Engineer: How does a nanobody grip a patch where greasy side chains lie among charged groups and polar backbone? The target is an Asp23/Gls24 family envelope stress response protein from Pseudonocardiaceae.

Target: MPTTDRSPTEQLSEHIGDAVRGHPAVLRAHGGAFGEIASHLPGRQVTGVRVAEDGAVEIGVVALLDRPLPETAAELRDLVREAAGPVPVHITIAEVELPGDVQEDR

Starting nanobody: QVQLVESGGGSVQAGGSLRLSCAASGYINSVLAYGWFRQAPGKEREGVAALDLINEQTYYADSVKGRFTVSLDNAKNTVYLQMNSLKPEDTALYYCAAETQNSDELLSPSSYGYWGQGTQVTVSA

Co-folded model of the target and the binder:
Amino acid sequence: MPTTDRSPTEQLSEHIGDAVRGHPAVLRAHGGAFGEIASHLPGRQVTGVRVAEDGAVEIGVVALLDRPLPETAAELRDLVREAAGPVPVHITIAEVELPGDVQEDR
Amino acid sequence: QVQLVESGGGSVQAGGSLRLSCAASGYINSVLAYGWFRQAPGKEREGVAALDLINEQTYYADSVKGRFTVSLDNAKNTVYLQMNSLKPEDTALYYCAAETQNSDELLSPSSYGYWGQGTQVTVSA
């Protein structure tokens, strides 16, 4: 009998999420205006990644605005396709922050 | 913060062509989409074409599909609307618009926060 810990879609959603969060212009994942950009896993969710039934991927992020946003989007699309293959990718840049506007608790 | 200036309007006979330009300036790094809108006398402003810069997609109203093409020259920060096979029904004041906040409806005027003053297109029968 085959043994499976997670579905292929759950593994893919986590892999995509990790790749996107690793991009230097991604400040954090973002679930969209209504939380619609998310993958639901047992007991948790991957915010900012949605994999549709046909394999299309939707990404939501908060981005650092240090360059034109279309350049950041192109890099994110490449990362998603590296993780997920040649699928349609839709990117939502839900919020932007300027380099001087980023605040941290210190 | 985004300024938009349209040009290229004029009068043509039906079947003719025009190319509208929209020069964008100011804080344009945050622009997510550009749109072209038109308003005929006595009518509401309607979406004509839009260019999603993030997802590299174009959208067209059904009435202009196959006749109009939206494009961007990144080096000049200028959005174009190529209008071919013009009809008298295309007569309107044409506006360029820019979106800096996400929207699912890029042909809706409510999705856009920045607007030009418009350029007139008049198509004679």

Analyst: It has to cover the hydrophobic surface without stranding polar groups. All structures and binding effects here are computed, with no experiment behind them. Numbering runs sequentially along each chain, without an antibody scheme.

Engineer: In CDR1, binder L32 rests against target L69. Does L32→F strengthen binding?

Analyst: Yes, predicted binding strengthens. F32 keeps L69 and reaches target I93, although binder I54 loses target P70 and A73. The larger ring probably bridges the two hydrophobic side chains. This becomes the parent.

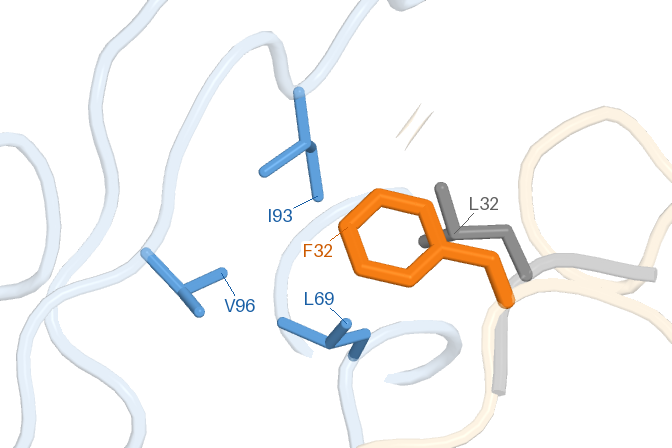
L32→F near target L69, I93 and V96, with the old side chain gray, the new one orange and the target blue. In every panel, a dashed line is a polar contact in that particular model; some don't hold up in repeat predictions, and the text doesn't count them.

Engineer: Binder S30 grazes target L65 and L69, and N102 in CDR3 brushes T92, I93 and A94. I54 in CDR2 lies against L69, I91 and I93, its backbone hydrogen-bonding to R77. Could S30→T, I54→P and N102→T tighten the hold?

Analyst: No, the predicted hold is far looser, and no reliable pose emerges. Proline may distort CDR2, but the changes cannot be separated.

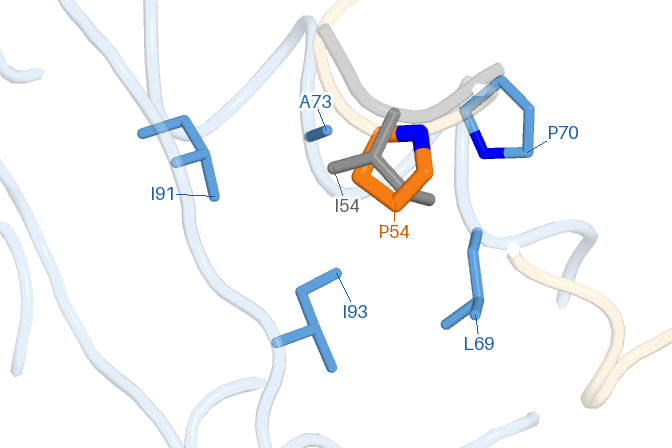
I54→P beside target L69, P70, A73, I91 and I93.

Engineer: Does the nanobody bind better with just S30→D, at that light contact with target L65 and L69?

Analyst: No, it is predicted to bind far worse. Yet D30 settles against L65, and binder N102 gains a hydrogen bond to the target's I93 backbone. The contacts do not explain the loss.

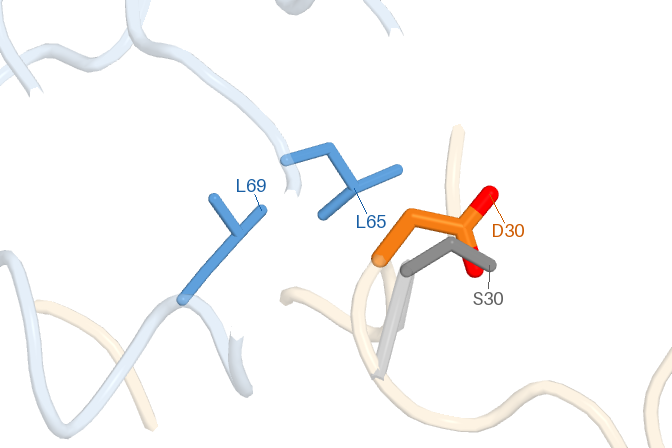
S30→D near target L65 and L69.

Engineer: Binder E105 in CDR3 has no lasting target contact. Does E105→R leave affinity intact?

Analyst: Yes, predicted affinity is intact. Arginine finds no steady partner either, which may be why reversing the charge matters little. The parent stays.

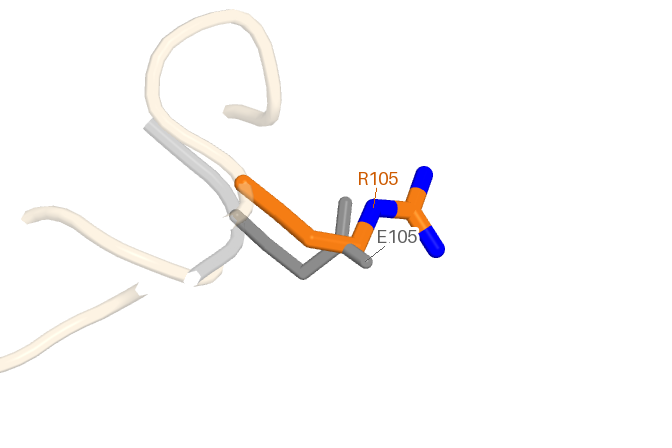
E105→R, with no target residue close enough to draw.

Engineer: Binder V31 only skims target L69. Does V31→F strengthen binding?

Analyst: Yes, in the prediction it does. F31 only skims L69 and P70, so direct packing hardly explains the gain. The new parent carries F31 and F32.

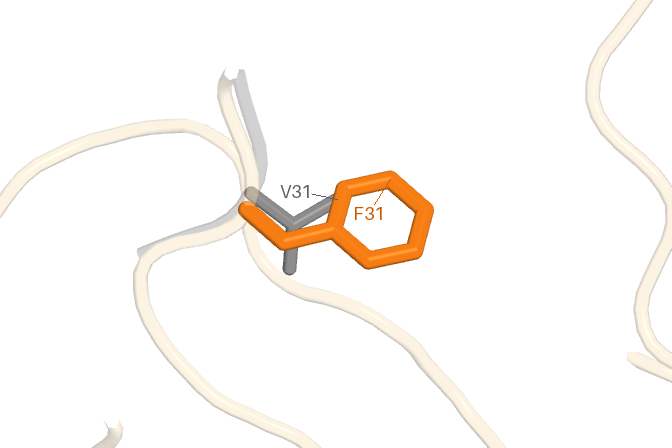
V31→F, with no target residue within drawing range.

Engineer: Binder S30 now rests on target L65, F31 grazes L69 and P70, and Q101 has no steady partner. Could S30→D, F31→V and Q101→K give a tighter hold?

Analyst: No, the modelled hold stays similar, so the parent stands. D30 keeps L65, V31 brushes P70 and K101 stays free. Only K101 distinguishes this from the earlier D30 design, so that steep loss was evidently no general rule against aspartate.

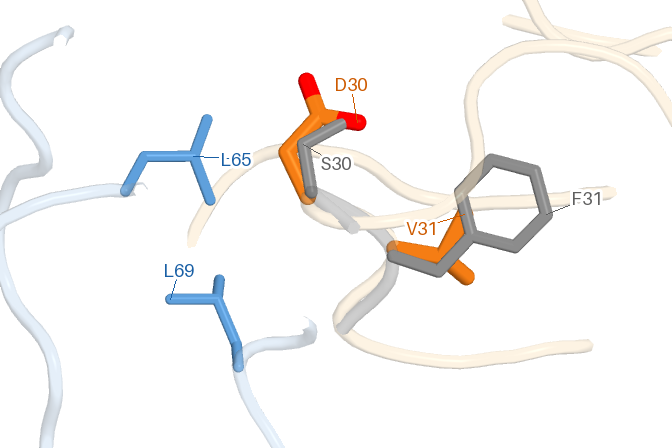
S30→D and F31→V near target L65 and L69.

Engineer: Does it bind better with Q101→K alone, at that unengaged binder position?

Analyst: No, about the same is predicted. Lysine makes no steady contact, so its charge probably has little to act on. Binder L53 loses target P70, and the parent is kept.

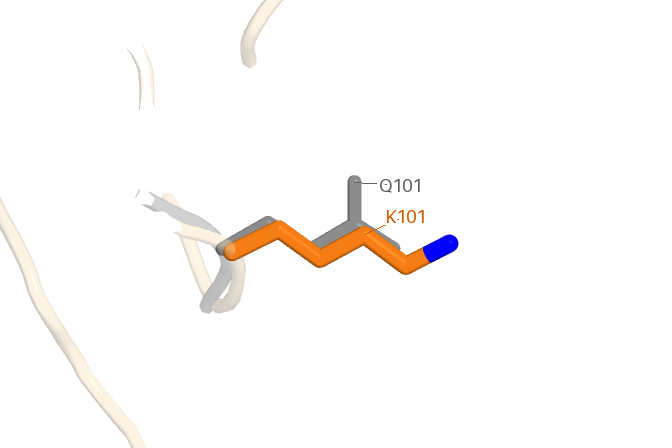
Q101→K, with no target residue near enough to show.

Engineer: Binder N102 lightly touches the target's T92, I93 and A94. Does N102→V leave affinity intact?

Analyst: No, predicted affinity drops. V102 packs against A94, and binder L53 loses target P70. A branched, nonpolar side chain may suit this strand end less than an amide.

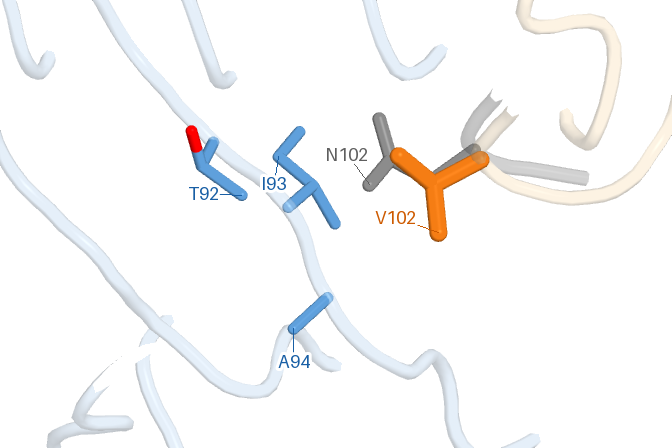
N102→V beside target T92, I93 and A94.

Engineer: Binder L53 in CDR2 leans on target P70. Does L53→M strengthen binding?

Analyst: No, computed binding gets much weaker. M53 has no steady contact, and the nanobody docks differently. Leucine's shape may help seat CDR2, since the P70 contact itself can vanish at little cost.

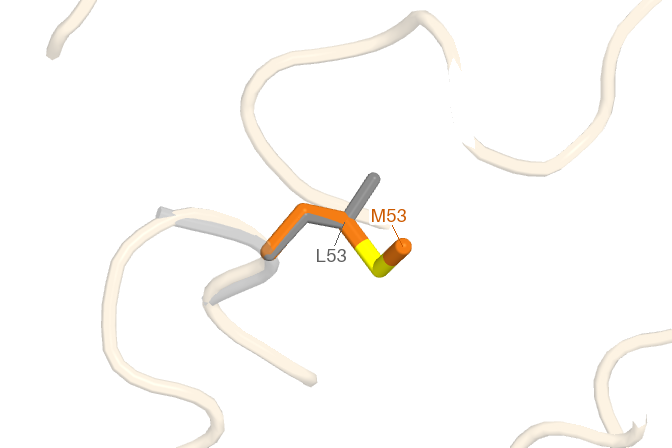
L53→M, with the parent laid onto the variant's pose and no target residue close enough to draw.

Engineer: Binder N29 lies against target R67 and P68 and shares a backbone hydrogen bond with L69. L53 meets P70, and N102 brushes T92 to A94. Could N29→T, L53→I and N102→Y tighten the hold?

Analyst: No, a far looser hold is predicted, without a trustworthy pose. All three CDRs change together, so no single change can be blamed.

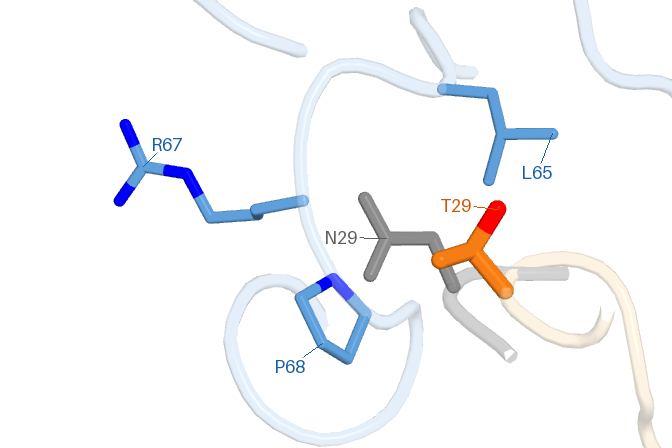
N29→T near target L65, R67 and P68.

Engineer: Binder F31 skims target L69 and P70, while L53 and N102 keep the contacts just described. Does it bind better with F31→Y, L53→N and N102→T?

Analyst: No, far worse by prediction, and its placement is uncertain. Positions 53 and 102 each suffered from a single change, making them plausible suspects.

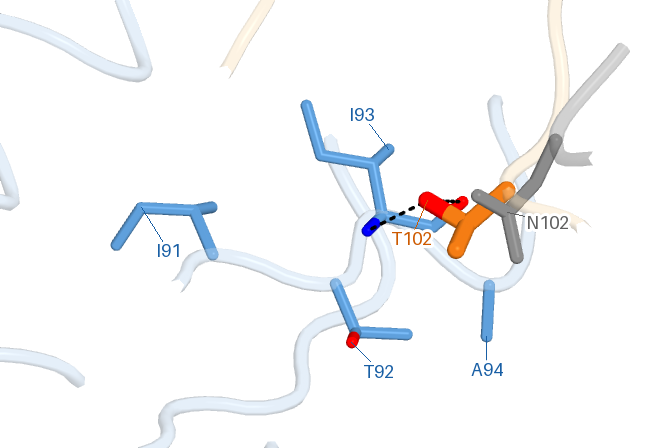
N102→T beside target I91, T92, I93 and A94.

Engineer: Binder S30 sits on target L65, F31 grazes L69 and P70, and F32 spans L69 and I93. Do S30→K, F31→Y and F32→Y leave affinity intact?

Analyst: Yes, modelled affinity is intact. Those contacts persist, and Y32 adds a hydrogen bond to the I93 backbone. The rings probably preserve the packing, but the set brings no net gain and is not carried forward.

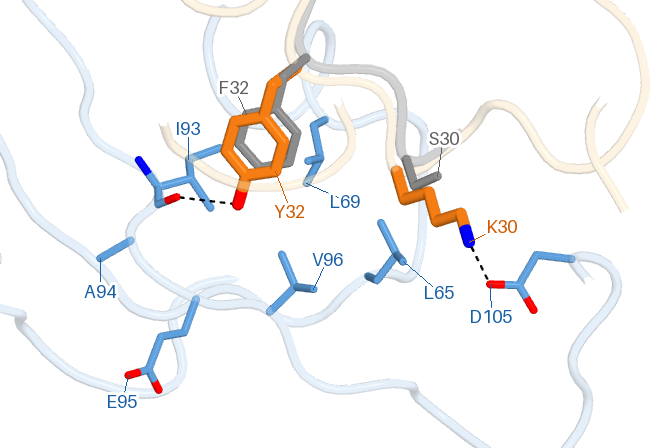
F32→Y and S30→K near target L65, L69, I93, A94, E95, V96 and D105.

Engineer: Binder S30 touches target L65, while E99 and E105 have no steady partners. Do S30→D, E99→M and E105→R strengthen binding?

Analyst: Yes, predicted binding strengthens. D30 keeps L65, M99 and R105 make no steady contact, and binder N102 now packs against target I93 and A94. CDR3 may sit better, though no one change earns the credit. All three enter the parent.

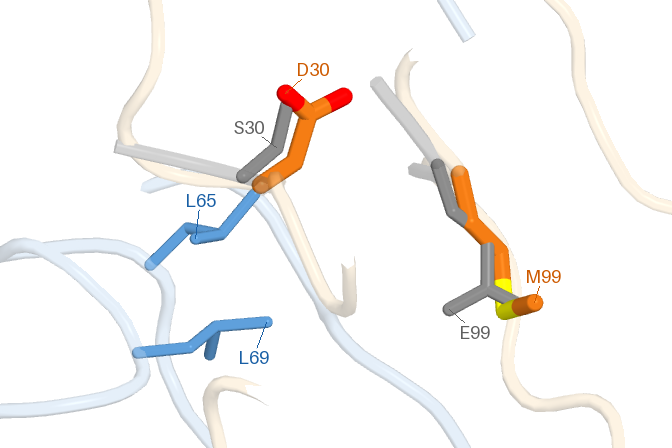
S30→D and E99→M, shown with target L65 and L69.

Engineer: Binder N55 hydrogen-bonds to target R77, H90 and the I91 backbone, and packs against H90 and I91. Could N55→S give a tighter hold?

Analyst: No, the computed hold is far looser. S55 merely grazes R77. Binder N102 loses its packing too, although N29 gains a hydrogen bond to the target's L65 backbone. Serine is probably too short to link helix and strand as the amide does.

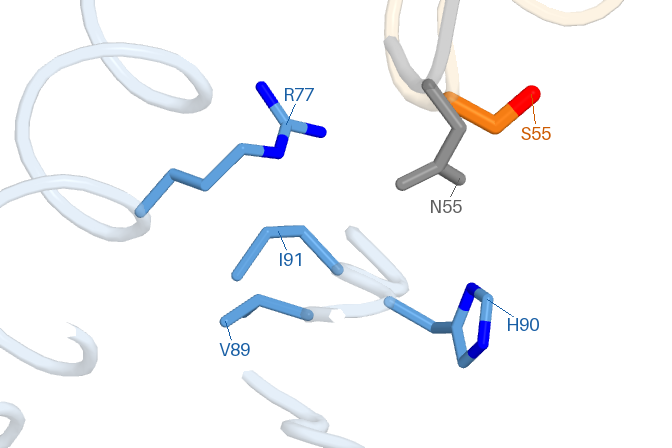
N55→S beside target R77, V89, H90 and I91.

Engineer: Binder N29 rests on target R67 and P68, with its backbone bond to L69. Does it bind better with N29→D?

Analyst: No, about the same is expected. D29 retains all those contacts, presumably because its shape is similar and the bond needs only backbone. The parent keeps N29.

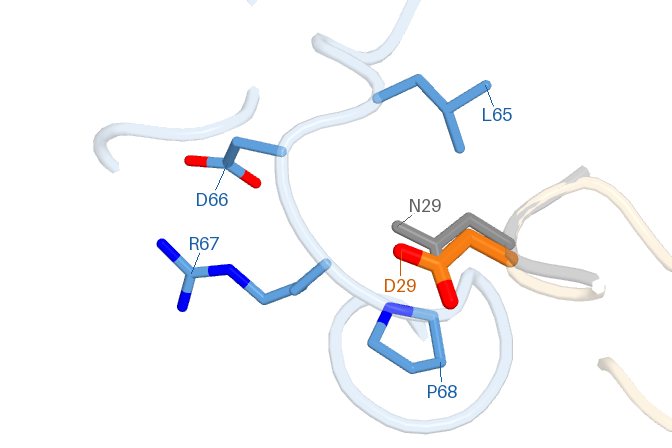
N29→D near target L65, D66, R67 and P68.

Engineer: Binder L53 now just brushes target P70, N55 bonds to R77, H90 and I91, and N102 lies on I93 and A94. Do L53→Y, N55→T and N102→S leave affinity intact?

Analyst: No, predicted affinity drops sharply, with no dependable pose. Losing the N55 amide could suffice, but all three positions have been sensitive.

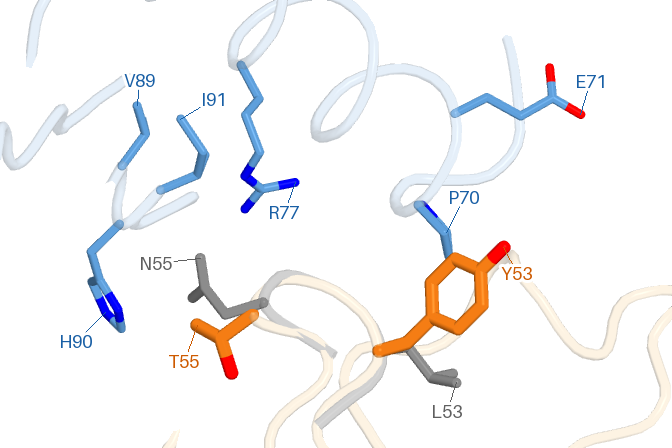
N55→T and L53→Y laid onto the parent's pose, near target P70, E71, R77, V89, H90 and I91.

Engineer: Binder D30 sits against target L65. Does D30→N strengthen binding?

Analyst: No, modelled binding stays about the same. N30 keeps that contact, suggesting the negative charge is dispensable. D30 remains in the parent.

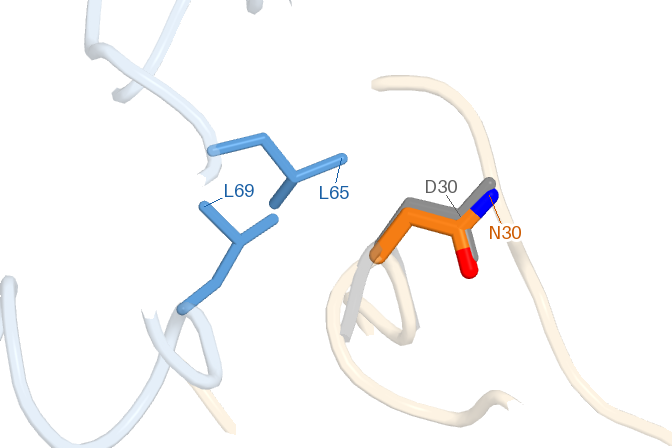
D30→N near target L65 and L69.

Engineer: With binder D30 on target L65, L53 grazing P70 and N55 bonded to R77, H90 and I91, could D30→L, L53→F and N55→D tighten the hold?

Analyst: No, the predicted hold is far looser, and no convincing pose forms. Aspartate lacks the amide's hydrogen-bond donor, which may matter, but the other changes cloud the cause.

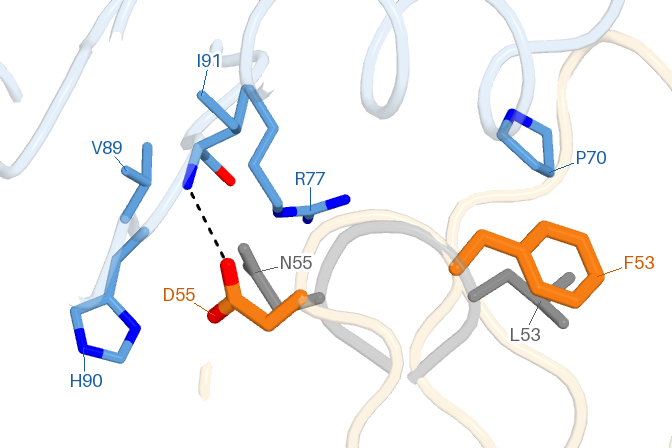
N55→D and L53→F near target P70, R77, V89, H90 and I91.

Engineer: Which design is best overall?

Analyst: The parent carrying S30→D, V31→F, L32→F, E99→M and E105→R. It is predicted to bind far better than the start, with a confidently modelled interface.

Final nanobody: QVQLVESGGGSVQAGGSLRLSCAASGYINDFFAYGWFRQAPGKEREGVAALDLINEQTYYADSVKGRFTVSLDNAKNTVYLQMNSLKPEDTALYYCAAMTQNSDRLLSPSSYGYWGQGTQVTVSA

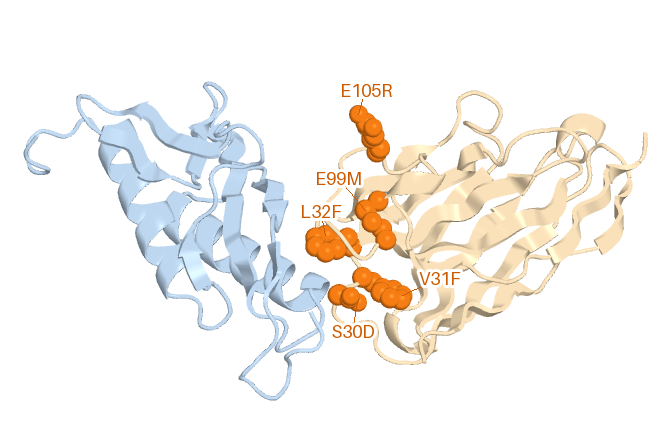
The whole final complex, with the target pale blue, the binder pale orange and side chains that differ from the start as orange spheres.

Engineer: So what does this target want from a binder?

Analyst: The predictions favor a hydrophobic center flanked by well-placed polar groups. An aromatic ring at binder position 32 covers target L69 and I93, while I54 covers L69, I91 and I93. The N55 amide ties together target R77, H90 and the I91 backbone, and N102 rests on I93 and A94. Binder position 29 takes asparagine or aspartate, pairing its backbone with target L69, and position 30 can accept several polar side chains against L65, depending on context.

They also favor F31 and L53, although both barely reach the target. They disfavor shortening N55 to serine, putting valine at 102 or methionine at 53, and every tested combination that alters CDR2. Single charge changes at 101 or 105, away from the interface, offer little.